Q: A glutamate on a helix of the toxin RelE1, from Pseudomonadota, faces the CDR2 loop of a designed nanobody.

The target is: MHRVLFTERARADLDRLHAFLDAKSPRAAKRAVQRIIEGIDLLALFPRSGVIVKGDLRNAFIRFGHSRYVVRYKIDADTVLITRIWHGKEARK

The starting nanobody is: QVQLQESGGGLVQPGGSLRLSCAASGSDADLNLMGWYRQPPGKQREWVATITVTGRTYYADSVKGRFAISRDNAKNTVYLQMNDLKPEDTAVYYCNAKRLGRESWGQGTQVTVSS

Computed backbone of the complex, before any changes:
Amino acid sequence: MHRVLFTERARADLDRLHAFLDAKSPRAAKRAVQRIIEGIDLLALFPRSGVIVKGDLRNAFIRFGHSRYVVRYKIDADTVLITRIWHGKEARK
Amino acid sequence: QVQLQESGGGLVQPGGSLRLSCAASGSDADLNLMGWYRQPPGKQREWVATITVTGRTYYADSVKGRFAISRDNAKNTVYLQMNDLKPEDTAVYYCNAKRLGRESWGQGTQVTVSS
């Protein structure tokens, strides 16, 4: 069983996404953030479910409505480290 | 942080059924990924079942088809219906809540399956 940890950048990413969505629709923002959090928390059970990007880095994809969110993470021993989170229309490499 | 309290454990014969309950309290209790784990005698704690906020369920292979996890978000309670119980299901069962890297555990409830 894996622990899930966040970098400072990943926490800031989640806050930025929440604020952006909330400005458009508070109800939709709540639902979208909840779906993103659910996908992240499931990585404690299924850490290898994301697509390998490079080395130990993986992307998990979370859909909400017509949007897709990307969670970048890596697995280190018994830890899943969330490094970045972004909206699928953002350029993130 | 949520607080969790399990109930419903006990002694049951092989082939019998039990329903475990886990009452959750605290802020954002309904926003947690909820699950059941068990610790058999002399063994490490192992995952049993998980239910998401939106109602998706996941099961360990050893219990698939026999156990059913459900949740009632209005009551902040998670249930584990255990059917066709076997001696190897004997364990302390723990409720677990996860959100954003935080975990909460209940105190555990004993399930004993014995003739």

How are substitutions judged?

A: Structures and outcomes alike are computed, not measured, with each effect drawn from comparing modelled interfaces. Each variant is set against the parent sequence, the best design so far. Numbering is sequential, not by an antibody scheme, and residues are the nanobody's unless assigned to the target.

Q: L33 in CDR1 rests on target D41 and L42, and Y58 in CDR2 on target L42 and F46. Does L33Q with Y58R bind more tightly or more loosely?

A: Far more loosely, by prediction. No reliable pose emerges, perhaps because polar side chains suit this hydrophobic patch poorly.

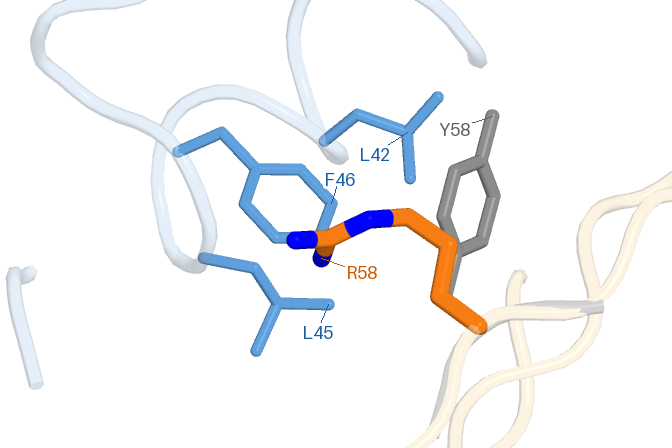
Y58R overlaid on the parent's pose near target L42, L45 and F46, with the old side chain gray, the new orange and target residues blue. In every panel, a dashed line is a polar contact in that particular model; the text counts only contacts that most of the models share.

Q: G101 in CDR3 grazes target V4, F6 and D41. Is the G101I variant tighter or looser?

A: Neither; predicted affinity about matches the parent sequence, which stays. Isoleucine only brushes target V4, L5 and F6, and although L100 gains target I40, the added bulk seems to bury little.

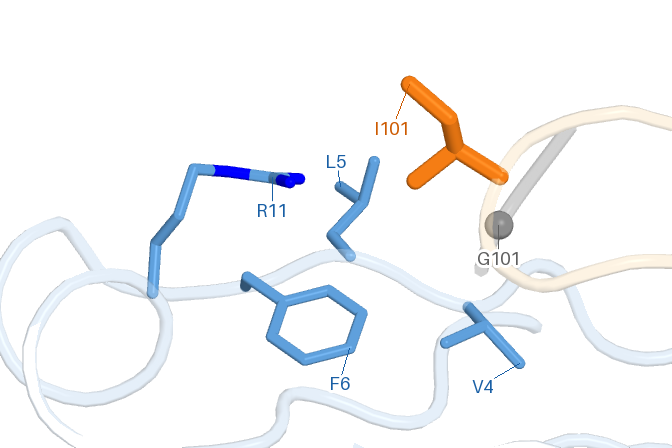
G101I beside target V4, L5, F6 and R11.

Q: D30 in CDR1 has no lasting contact, and K98 in CDR3 lies against target A44. Would binding suffer with D30S and K98I?

A: No, it is predicted to improve, and both are carried forward. S30 still has no steady partner, while I98 packs against target M1 and D41. That packing may explain the gain, but neither substitution is isolated.

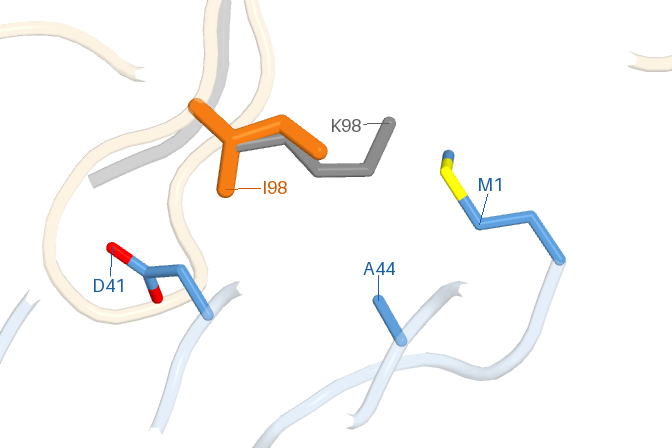
K98I with target M1, D41 and A44.

Q: Y58 covers target L42 and F46. True or false: Y58V changes binding very little.

A: False; predicted binding deteriorates sharply, with no dependable pose. Valine is hydrophobic but short, so the patch probably needs the ring's reach and broad face.

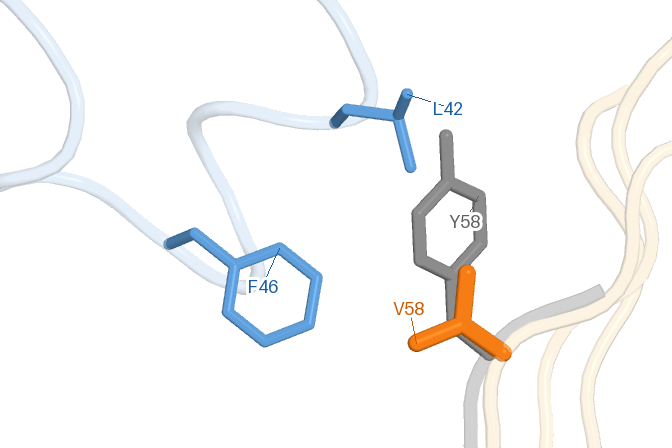
Y58V with target L42 and F46.

Q: V53 in CDR2 makes a backbone hydrogen bond to target E38. Does binding rise after V53S?

A: Yes, it rises in the model, and S53 joins the parent sequence. Serine keeps that bond and adds others to target Q34 and E38, while L31 settles against target Q34. A small hydroxyl appears to suit this polar stretch of helix.

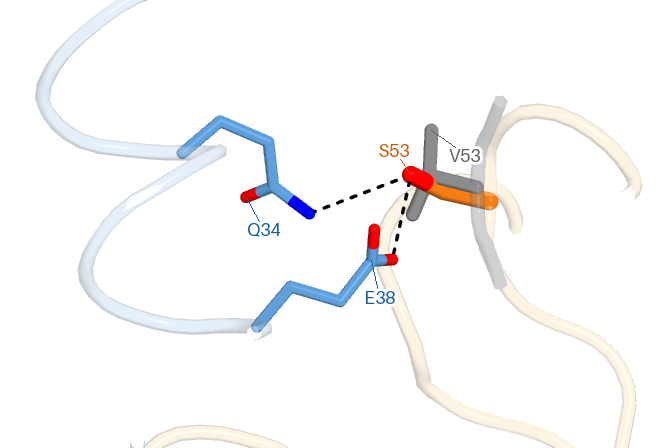
V53S with target Q34 and E38.

Q: L31 in CDR1 has packing and a backbone bond with target Q34, and L33 touches target D41 and L42. L100 in CDR3 contacts target F6 and I37, with a backbone bond to target D41. Is binding lost with L31N, L33I and L100K?

A: Yes, predicted binding declines steeply. N31 hardly reaches target Q34, K100 loses target F6, and Y37, W47 and T50 lose packing on target M1 or L45. New contacts, including I33 with target E38, apparently cannot compensate, though no single substitution can be blamed.

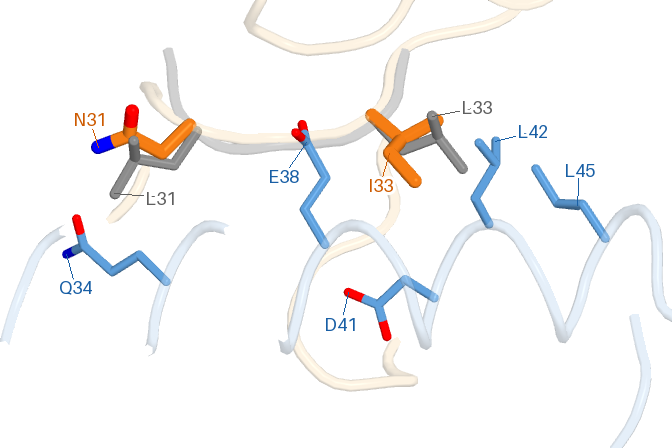
L33I and L31N near target Q34, E38, D41 and L42, with the parent overlaid on the new pose.

Q: L31 meets target Q34, and T50 in CDR2 meets target L45. Does L31N with T50I bind more tightly or more loosely?

A: Much more loosely, the model predicts. I50 adds target F46, and T52 and T54 bond to target E38, but N31 only skims target Q34 and S53 loses its backbone bond. Framework residues Y37 and W47 release target M1 and L45, suggesting that the nanobody sits differently.

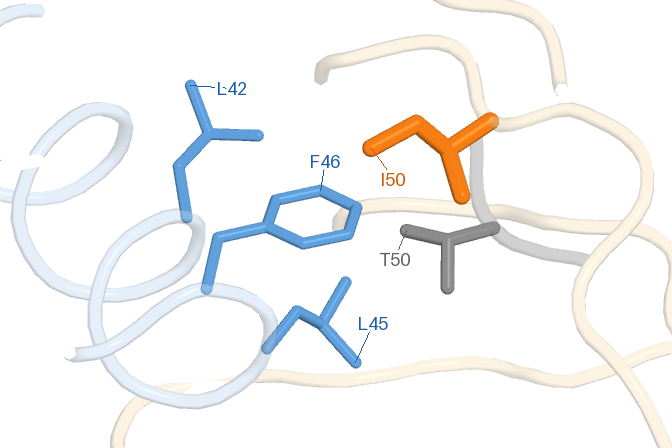
T50I with target L42, L45 and F46.

Q: Is L31H alone, at that contact with target Q34, a tighter or a looser binder?

A: Looser, by prediction. Histidine keeps both the packing and the backbone bond, so the contacts do not explain the drop.

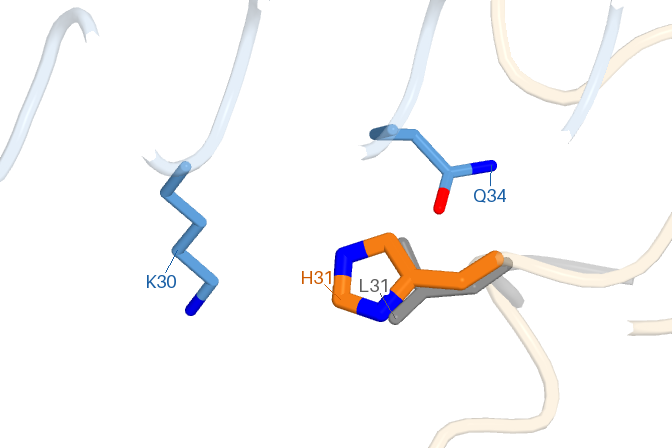
L31H with target K30 and Q34.

Q: T54 in CDR2 grazes target E38, and G101 now makes a backbone bond to target D41. Would binding suffer with T54R and G101A?

A: Yes, modelled binding suffers greatly. A101 keeps its bond and adds target V4, but R54 lies against target R35, and L31, Y37 and W47 each lose a contact. Repulsion between the arginines is a plausible cause, though alanine may contribute.

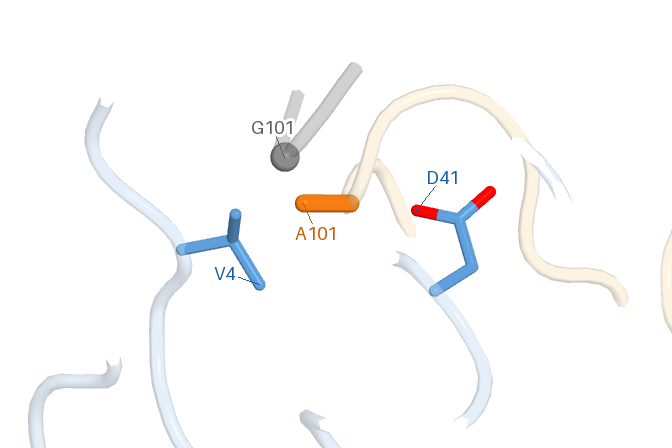
G101A with target V4 and D41.

Q: T54 skims target E38, while L100 sits on target F6 and I37. True or false: T54S with L100I changes binding very little.

A: False; predicted binding deteriorates. S54 and T52 gain hydrogen bonds to target E38, and I100 retains leucine's partners, so the contacts leave the loss unexplained.

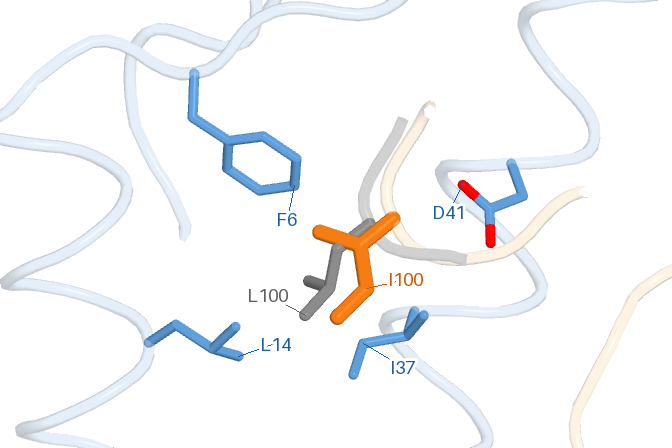
L100I with target F6, L14, I37 and D41.

Q: L33 touches target D41 and L42, S53 bonds to target Q34 and E38, and E103 in CDR3 touches target M1. Does binding rise after L33N, S53N and E103Y?

A: No, it falls a long way in the model. Y103 adds target H2 and R3, but N33 trades its partners for target E38, and N53 keeps only the backbone bond. L31, I98 and G101 also lose contacts. The lost central packing and bonds probably outweigh gains at the edge.

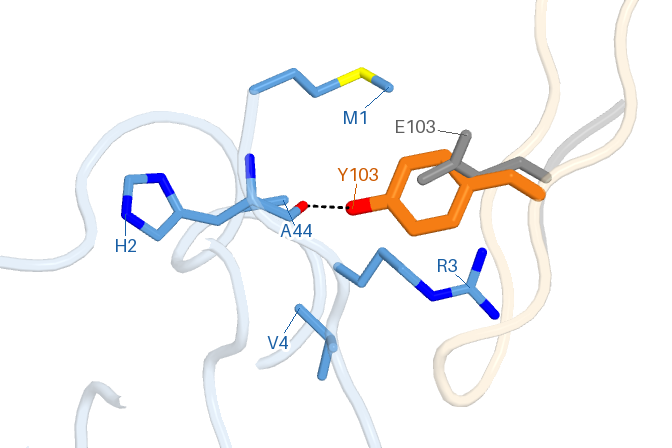
E103Y with target M1, H2 and R3.

Q: T54 only brushes target E38. Is binding lost with T54S alone?

A: No, predicted binding is preserved, and the parent sequence stays. Serine gains a backbone bond to target E38 without clear benefit. This points to L100I as the likely liability in the earlier pair, perhaps because isoleucine's branching fits less well.

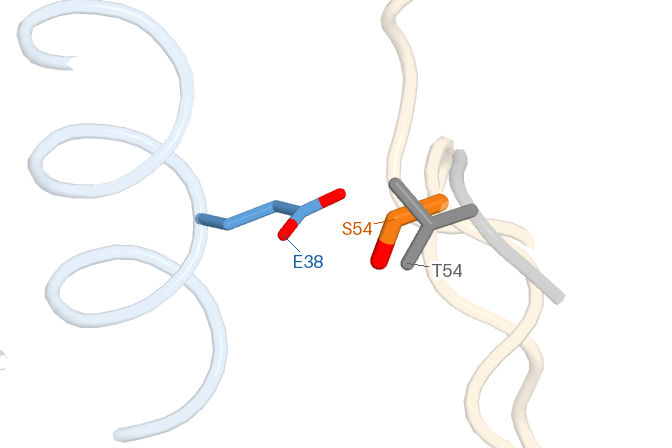
T54S with target E38.

Q: L100 rests on target F6 and I37 and bonds through its backbone to target D41. Does L100P bind more tightly or more loosely?

A: Far more loosely, by prediction, and without a convincing pose. Proline lacks a backbone NH and constrains the loop, so it may disrupt both the bond and the packing.

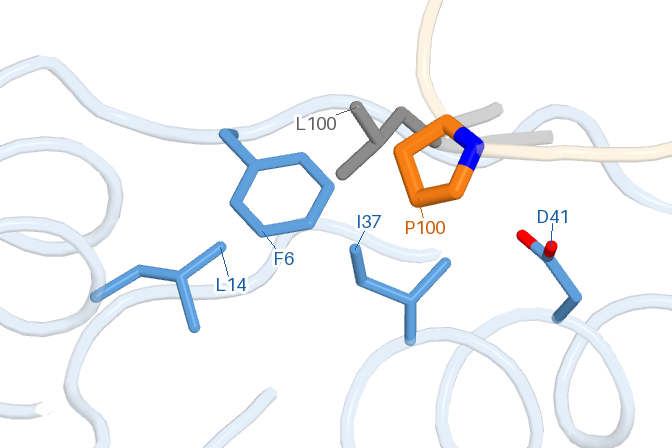
L100P with target F6, L14, I37 and D41.

Q: L31 engages target Q34, and I98 touches target M1 and D41. Is L31N with I98L tighter or looser?

A: Much looser in the model. L98 keeps the same partners, but N31 and S53 lose their bonds to target Q34, and Y37 and W47 lose packing. Every variant with L31N fares badly, which casts suspicion on it without isolating it.

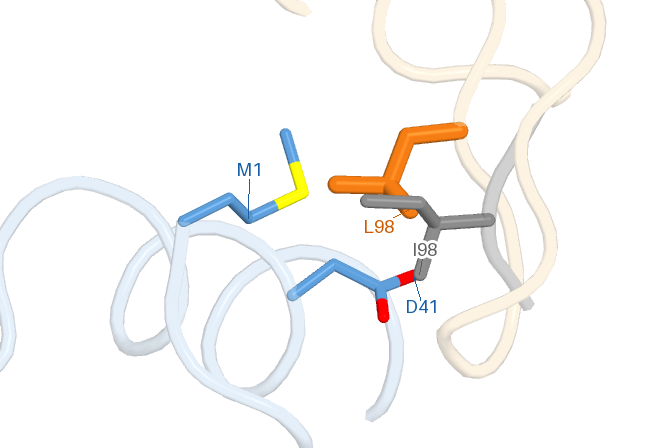
I98L with target M1 and D41.

Q: N32 in CDR1 has no steady partner, T54 grazes target E38, and E103 touches target M1. Would binding suffer with N32Y, T54S and E103V?

A: No, it is expected to improve, and all three enter the parent sequence. S54 and T52 bond to target E38, T52 gains target L42, and Y37 gains target L45. V103 stays on target M1 as W105 leaves it, and Y32 makes no lasting contact. Since T54S alone is neutral, the gain probably needs at least one of the others.

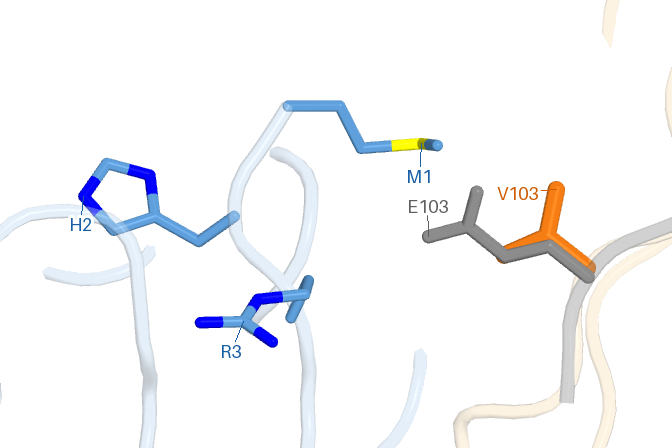
E103V with target M1, H2 and R3.

Q: S54 bonds to target E38 through both side chain and backbone. True or false: S54K changes binding very little.

A: False; computed binding deteriorates severely. Lysine gives up those bonds and approaches target R31 and R35, while T52 and S53 each lose a hydrogen bond. As with arginine here, like charges probably repel.

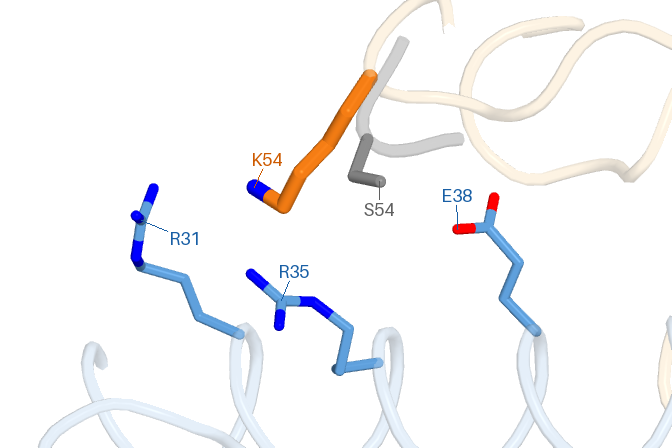
S54K with target R31, R35 and E38.

Q: L33 lies on target D41 and L42, S53 bonds to target Q34, and both S53 and S54 hold target E38. Does binding rise after L33W, S53D and S54F?

A: No, it is predicted to fall drastically, leaving the pose uncertain. The large rings may crowd the helix and aspartate may repel target E38, but these effects cannot be separated.

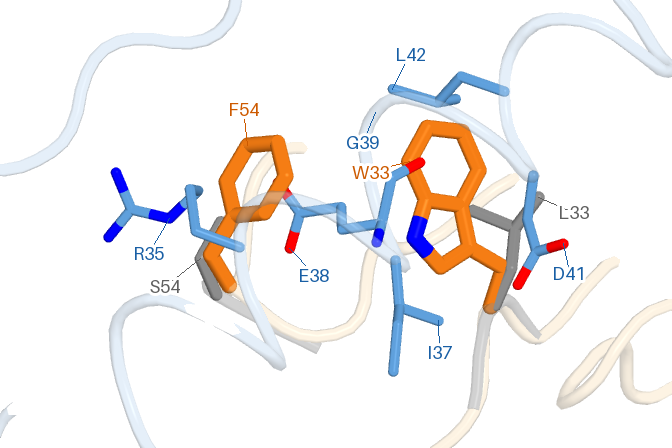
L33W and S54F overlaid on the parent's pose near target R35, E38, D41 and L42.

Q: T52 in CDR2 bonds to target E38 and nestles against it and target L42. Is binding lost with T52F?

A: Yes, predicted binding declines greatly, and no trustworthy pose remains. Phenylalanine removes the hydroxyl and probably overfills the space.

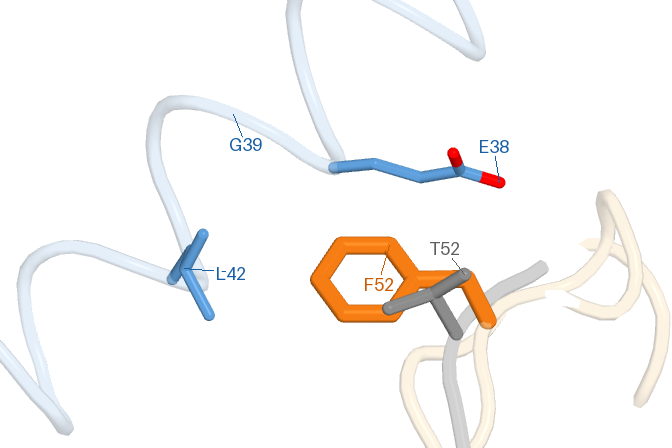
T52F with target E38, G39 and L42.

Q: V103 touches target M1. Does V103K bind more tightly or more loosely?

A: More loosely, by prediction. Lysine keeps that contact and bonds to the backbone of target H2, while W105 regains target M1, so the contacts offer no clear reason.

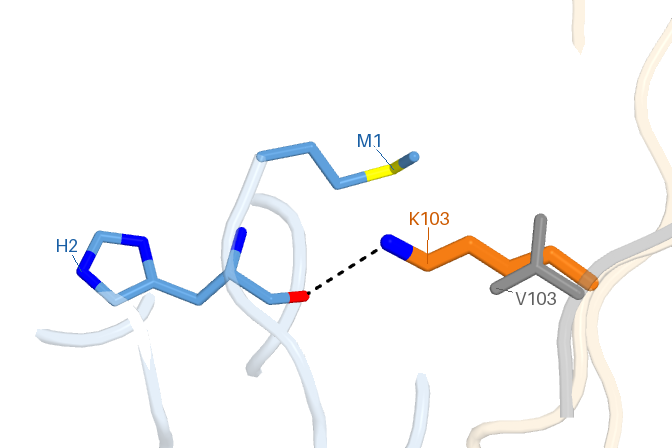
V103K with target M1 and H2.

Q: Which design is best overall?

A: The variant carrying D30S, N32Y, V53S, T54S, K98I and E103V, which is predicted to bind far better than the start and has a confidently modelled interface.

Its sequence is: QVQLQESGGGLVQPGGSLRLSCAASGSDASLYLMGWYRQPPGKQREWVATITSSGRTYYADSVKGRFAISRDNAKNTVYLQMNDLKPEDTAVYYCNAIRLGRVSWGQGTQVTVSS

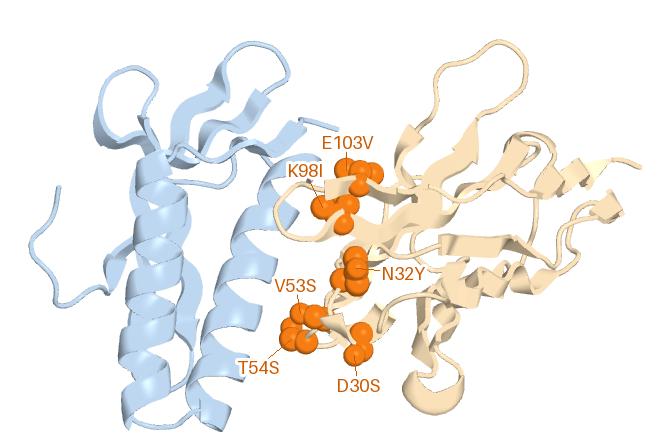
The final complex, with the target pale blue, the nanobody pale orange and side chains that differ from the start as orange spheres.

Q: What does this target want from a binder?

A: The predictions favor small hydroxyl side chains at 52, 53 and 54, hydrogen bonding to target E38, with S53 also reaching target Q34. Around them they favor hydrophobic packing: L33 on target D41 and L42, and Y37, W47, T50 and an aromatic Y58 over target L42, L45 and F46. Leucine is preferred at 31, beside target Q34, and at 100, on target F6 and I37. The backbones of L100 and G101 hold target D41, and I98 and V103 cover target M1, though their separate benefits are unresolved.

The predictions disfavor positive charge at 54 near target R31 and R35, a bulky ring at 52, valine at 58, proline at 100 and lysine at 103. Polar replacements for the interface leucines also fare poorly, though mostly in combination with other substitutions. An added hydrogen bond is not by itself enough to improve predicted binding.